Target, a thermonuclease family protein from Kangiellaceae: MKLNSLALFCLILTACETSVSNDYRLKYVQDGDSAVLCCDEKGKQFTVRLKDIDAPEKHQPFAKESKNHLKQLIDNEPLFLIGKKKDRYGRRLVDIIVNETSVNTEMIKTGHAWLWRYSDNLKLQWLQKQAKKNKRGLWALPESQRIEPWNWRKKNPRK

Starting design, an 84-residue minibinder: DDDDDDDNLASIFENGGLTEDDVLDMLSQMGVEDSDEFLRQFKRRQGLGKKYRFNRASLVELAVVAAESGYFEPAERILRIAAQ

Predicted structure:
Amino acid sequence: MKLNSLALFCLILTACETSVSNDYRLKYVQDGDSAVLCCDEKGKQFTVRLKDIDAPEKHQPFAKESKNHLKQLIDNEPLFLIGKKKDRYGRRLVDIIVNETSVNTEMIKTGHAWLWRYSDNLKLQWLQKQAKKNKRGLWALPESQRIEPWNWRKKNPRK
Amino acid sequence: DDDDDDDNLASIFENGGLTEDDVLDMLSQMGVEDSDEFLRQFKRRQGLGKKYRFNRASLVELAVVAAESGYFEPAERILRIAAQ
């Protein structure tokens, strides 16, 4: 009775919702735009990259604050992911949703990440402008310390 | 007004265009998982050299090839970038 009733209930009310199993948990944050989550369909942890944002790199000003803010947003929360495509490093490109709130959006809105250089997301563009105007997070840094992560990487290439 | 001058894509195109590494990052984060091989094949097809810099026309061509390869969403986004 339980399984058949639940399956019938889910098919009638949530047919589209049952097409994706989507209840992940943080293992650890790598930086302000990437994290390791548990677990894929094989029971393995995997790396995600937040779409449309670019966080300060390790050793860049505000990197620690960015990383800690992402952790604060997603630690001990059930995570819903949107997006299945992978980048060239095999990281899953995602929007992370916690309690119906986009974590990607919150990172921009609070000034804890930059809009990705090639993003065409108009909402995030506007939110970044507001974060800059209100000197939120990294936008409160002196101008000499507000270096785009993509320019930082050019000056500080990875080995 | 103070943010748009140095970061906007129009300025990049006026100052010599995108490097191969810029385009790899762009393709990669748009979900072209095989972006290294995709870009290598694109350059071979178009007869482009190692130091080639991508202007707006090159990006339109890249978008066409991306669409032919089934990367429809990346192709649309690349066209928007080229239109900046």

The site combined two aromatic target residues, Trp116 and Tyr118, with basic side chains (Lys85, Lys86, Arg88, Arg117, Lys154) and acidic ones (Asp52, Asp120), mostly in loops. The binder met it chiefly through helices 2 and 5. All complexes were modeled, and the binding outcomes were predicted from those models rather than measured. Edits refer to binder positions, and each variant was compared with the baseline, the best design up to that point.

## Variant 1

D7N, V32A, S35H and R80P were predicted to diminish binding sharply. No reliable complex emerged, so new contacts could not be assigned. In the baseline, binder Arg80 formed a salt bridge with target Asp120. Proline removed that charge and may have distorted helix 5, since it cannot donate a backbone hydrogen bond.

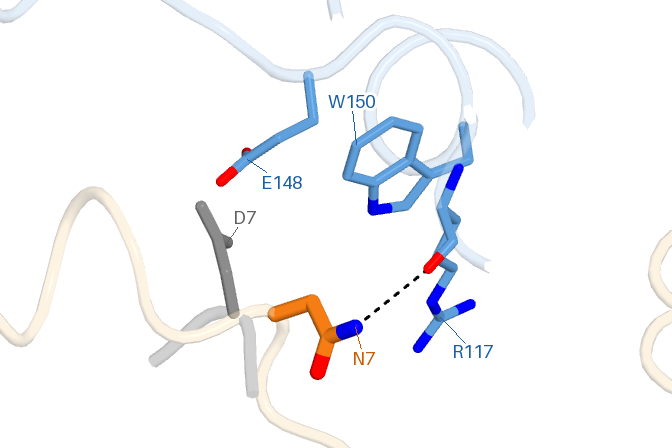
D7N is shown with target Arg117, Glu148 and Trp150, with the old side chain gray, the new one orange and target residues blue. Each close-up shows one of several predicted models, with close polar atoms joined by dashes; some don't hold up in repeat predictions, and the text doesn't count them.

## Variant 2

The combination of D25N, E33M, P74E and R80F underperformed in silico. Binder Met33 still lay against target Lys86, and binder Glu74 gained a salt bridge to target Lys85. However, binder Phe80 could only pack against target Asp120, and binder Arg77 lost its bridge to target Asp52. Target Trp116 also lost its hydrogen bond with binder position 25 and its packing with binder Met30. These losses plausibly outweighed the gain.

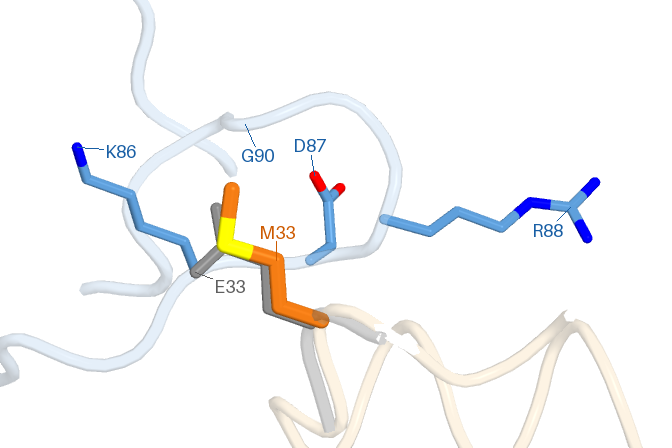
E33M is shown with target Lys86, Asp87, Arg88 and Gly90.

## Variant 3

D3S, D22T, L24P and I81V were computed to be strongly unfavorable, and the binder could not be placed with confidence. Suspicion fell on helix 2, where Thr22 lacked the charge that had paired Asp22 with target Arg117 and Lys154, and Pro24 may have disrupted the backbone.

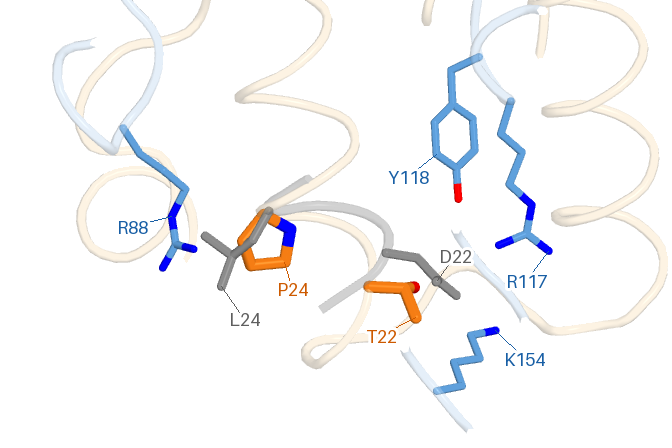
D22T and L24P are overlaid on the baseline pose, with target Arg88, Arg117, Tyr118 and Lys154.

## Variant 4

With D7Q, S35D, R80K and I81L, the design was far inferior by the score. Several contacts looked useful: binder Gln7 escaped a like-charge pairing with target Glu148 and hydrogen-bonded to target Gln128, binder Asp35 bridged to target Arg88, and binder Leu81 rested on target Tyr118. Against this, binder Lys80 did not keep arginine's salt bridge to target Asp120, and binder Asp25 lost its hydrogen bond to target Trp116. The contacts did not readily explain so large a drop.

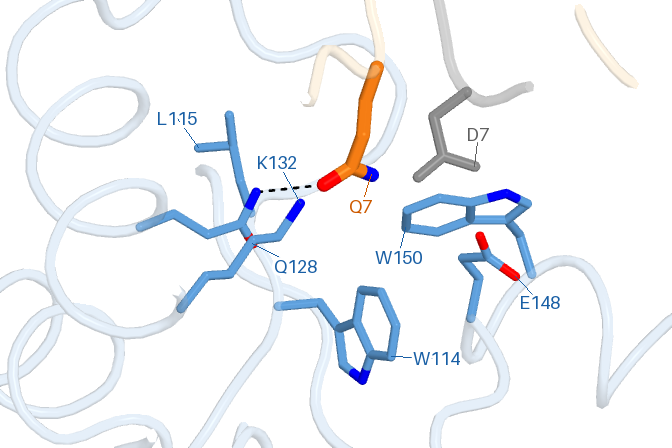
D7Q is shown with target Gln128, Lys132, Glu148 and Trp150.

## Variant 5

I12V and Q29G were predicted to boost binding. Binder position 12 only grazed target Arg117, before and after. In helix 2, Gly29 gave up glutamine's hydrogen bond to target Arg49 and its packing on target Trp116. Binder Asp22 gained a backbone hydrogen bond to target Tyr118, while binder Asp25 and Arg77 lost their links to target Trp116 and Asp52, respectively. Removing a side chain may have let the helix settle better, although neither edit was tested alone. Both entered the baseline.

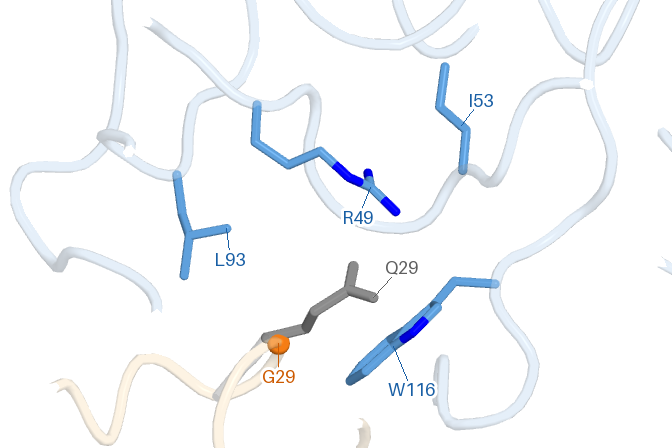
Q29G is shown with target Arg49, Ile53, Leu93 and Trp116.

## Variant 6

G29S with E33V underperformed badly in silico. Binder Ser29 pressed against target Trp116, and loop residue Val33 lost the contact that glutamate had made with target Lys86. Binder Arg77 regained its bridge to target Asp52, but the backbone hydrogen bond between binder Asp22 and target Tyr118 disappeared. Even a small side chain at position 29 may have altered how helix 2 sat.

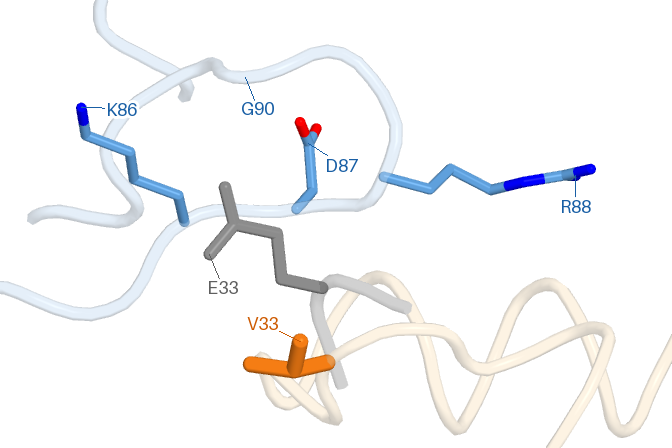
E33V is shown with target Lys86, Asp87, Arg88 and Gly90.

## Variant 7

Together, S11D, S28N, G29Q and R77K were computed to be highly unfavorable. Binder Gln29 recovered its original contacts, and binder Asn28 kept the hydrogen bond to the backbone of target Arg88. Yet binder Asp22 again lost its backbone bond to target Tyr118, consistent with a preference for glycine at position 29. Binder Lys77 also failed to bridge to target Asp120, and binder Asp7 lost a hydrogen bond to target Asn151, so the cause remained uncertain.

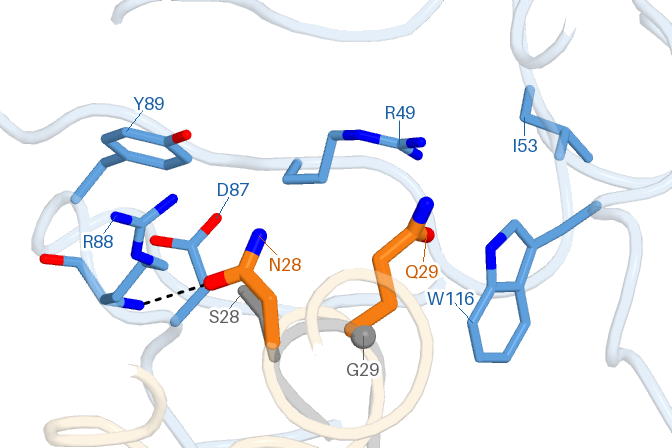
S28N and G29Q are shown with target Arg49, Asp87, Arg88 and Trp116.

## Variant 8

M26Y and R77V were predicted to diminish binding severely, leaving no trustworthy pose. Binder Met26 had packed against target Tyr118, where a rigid, bulkier tyrosine may not have fitted. Valine at position 77 could not replace arginine's salt bridge to target Asp120.

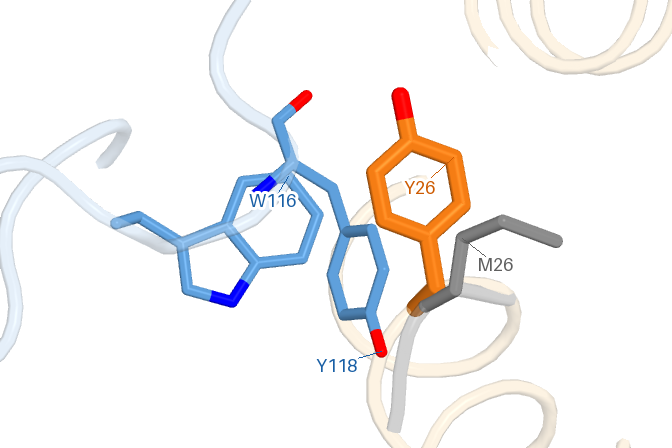
M26Y is overlaid on the baseline pose, with target Trp116 and Tyr118.

## Variant 9

M26I and E33Y left predicted binding essentially unchanged. Binder Ile26 preserved the packing on target Tyr118, suggesting that another aliphatic side chain could serve there. Binder Tyr33 lay against target Arg88 and Gly90 instead of Lys86, perhaps offsetting lost hydrogen bonds to target Asn151 and Tyr118. Neither edit was kept.

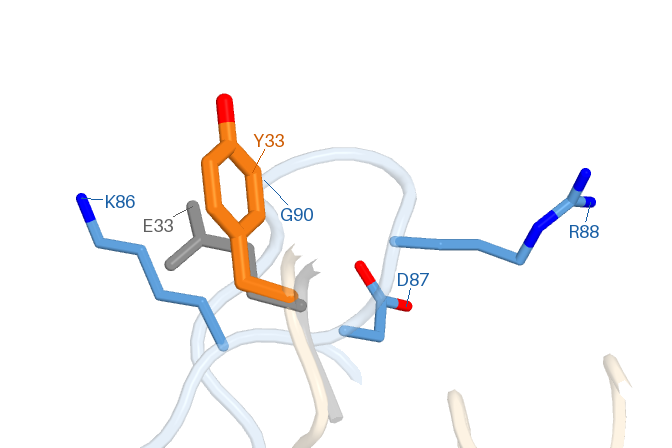
E33Y is shown with target Lys86, Asp87, Arg88 and Gly90.

## Variant 10

The design carrying D1E and D36S was about level with the baseline by the score. Binder position 1 made no lasting target contact in either form. In helix 3, Ser36 gave up the salt bridge to target Arg88, but binder Asp25 formed one instead, which may have compensated. The baseline was retained.

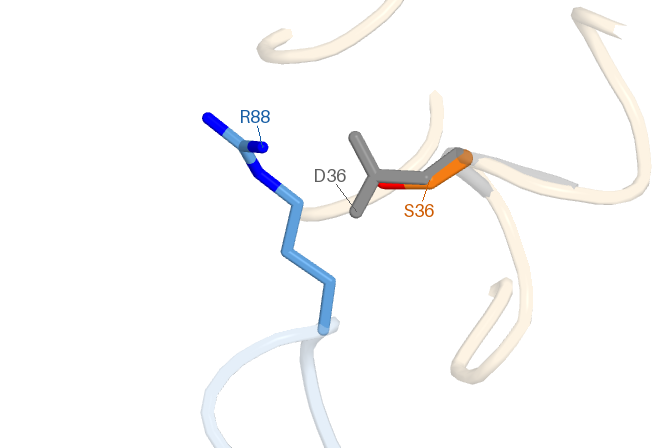
D36S is shown with target Arg88.

## Variant 11

T19D, D25E, Q41E and E76R outperformed the baseline in silico. Binder Asp19, at a previously unengaged loop position, formed a salt bridge with target Lys154. Binder Glu25 reached target Arg153, whereas the shorter aspartate had only brushed target Trp116. Binder positions 41 and 76 made no stable target contact, and binder Asp7 lost its hydrogen bond to target Asn151. The new charge pairs with this basic target helix were a likely explanation, though no edit was isolated. All four were carried forward.

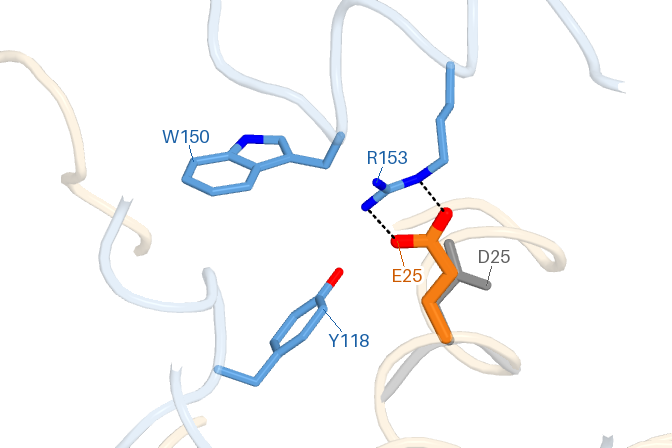
D25E is shown with target Tyr118, Trp150 and Arg153.

## Variant 12

D22A and S28T made the design markedly inferior by the score. Binder Ala22 kept the backbone hydrogen bond to target Tyr118 but lost the salt bridges to target Arg117 and Lys154. Binder Thr28 retained serine's hydrogen bond and packed more broadly along the target loop from Asp87 to Tyr89. The missing carboxylate seemed the likelier cause.

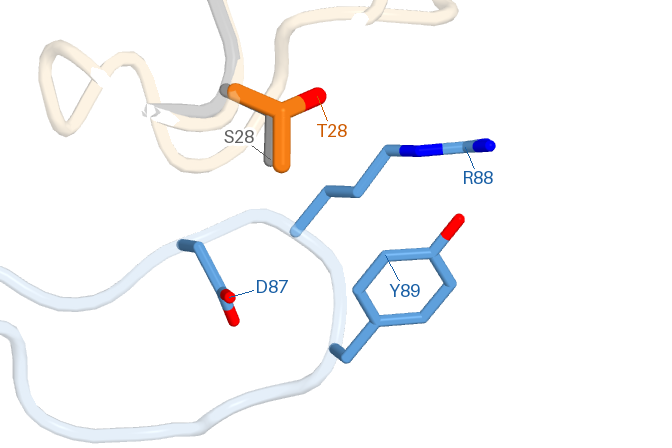
S28T is shown with target Asp87, Arg88 and Tyr89.

## Variant 13

L9A, E25Y, M26L and R77P were computed to be very unfavorable, and no dependable complex was obtained. In the baseline, binder Leu9 and Met26 packed on target Tyr118, binder Glu25 paired with target Arg153, and binder Arg77 bridged target Asp52 and Asp120. The edits removed both charges, shortened a hydrophobic side chain and put proline in helix 5, any of which could have contributed.

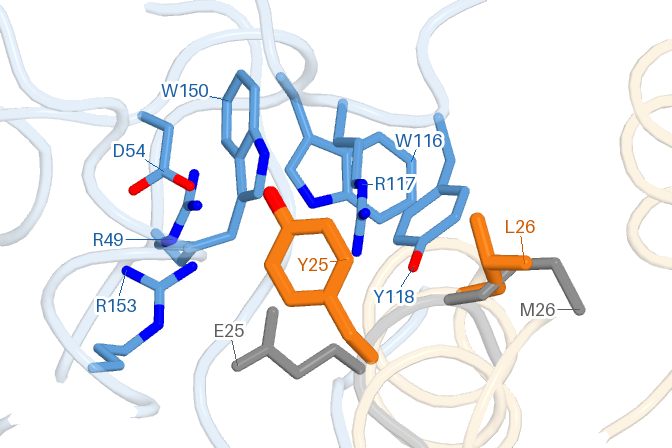
E25Y and M26L are overlaid on the baseline pose, with target Trp116, Tyr118, Trp150 and Arg153.

## Variant 14

E25V and D36E were predicted to diminish binding greatly, and the binder shifted on the target. Binder Val25 traded the salt bridge with target Arg153 for packing on target Trp116, while binder Glu36 scarcely reached target Arg88. Losing the position 36 bridge had been tolerated in variant 10, when Asp25 took it over; here, position 25 had no charge to offer either arginine.

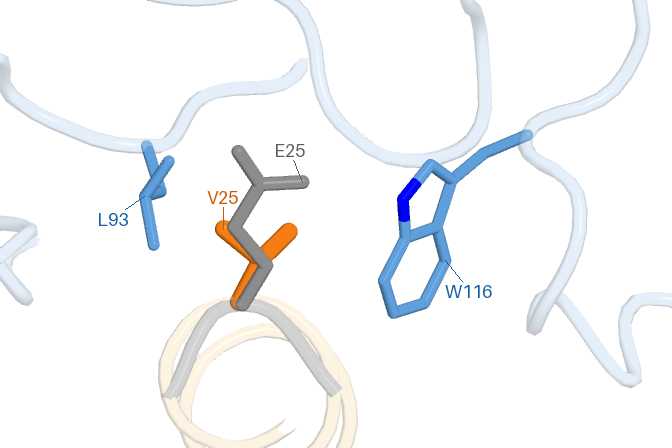
E25V is shown with target Leu93 and Trp116, with the old binder overlaid on the new pose.

## Variant 15

L9I and L24F underperformed in silico. Binder Ile9 still packed on target Tyr118, and binder Phe24 made fuller contact with target Arg88 than leucine had. These local contacts did not explain the decline, although binder Asp6 lost a salt bridge to target Lys132.

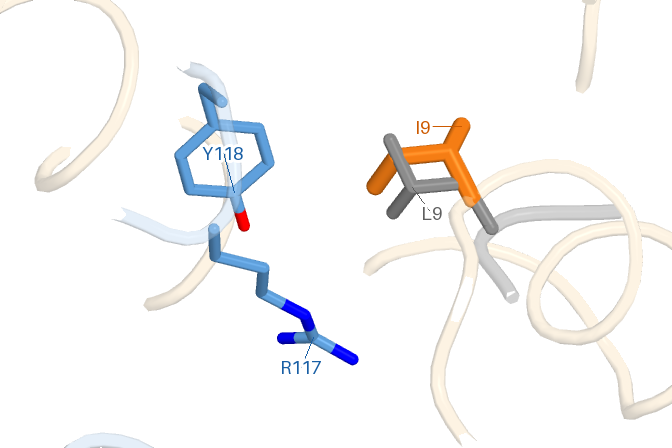
L9I is shown with target Arg117 and Tyr118.

## Final design

The best design was variant 11, which carried I12V, T19D, D25E, Q29G, Q41E and E76R. It was predicted to bind better than the start, with a confidently modeled interface.

Final sequence: DDDDDDDNLASVFENGGLDEDDVLEMLSGMGVEDSDEFLREFKRRQGLGKKYRFNRASLVELAVVAAESGYFEPARRILRIAAQ

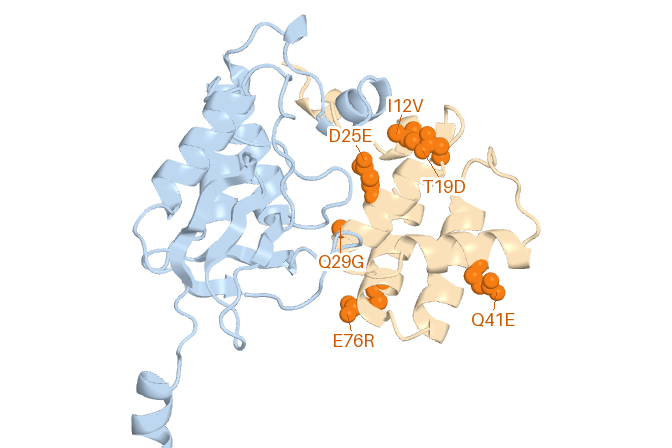
The final complex is shown with the target pale blue, the binder pale orange and side chains that differ from the start as orange spheres.

## What the predictions favored

The predictions favored an acidic binder face against the target's basic residues: Asp22 for target Arg117 and Lys154, Asp19 for target Lys154, and the longer Glu25 for target Arg153. Binder Asp4, Asp6, Asp36 and Glu73 added further salt bridges. The target's acidic Asp52 and Asp120 were best served by arginines at binder positions 77 and 80; lysine did not hold the bridge at either.

Target Tyr118 was suited by aliphatic side chains at binder positions 9, 18, 26 and 81, and target Trp116 by binder Met30. Small residues were preferred nearby in helix 2, with Ser28 hydrogen-bonding to the backbone of target Arg88 and glycine at position 29.

Because edits always came in groups, these preferences remained inferences. The predictions argued against proline in helices 2 and 5, against removing the charges at positions 22, 25, 77 and 80, and against assuming that extra packing would improve a design.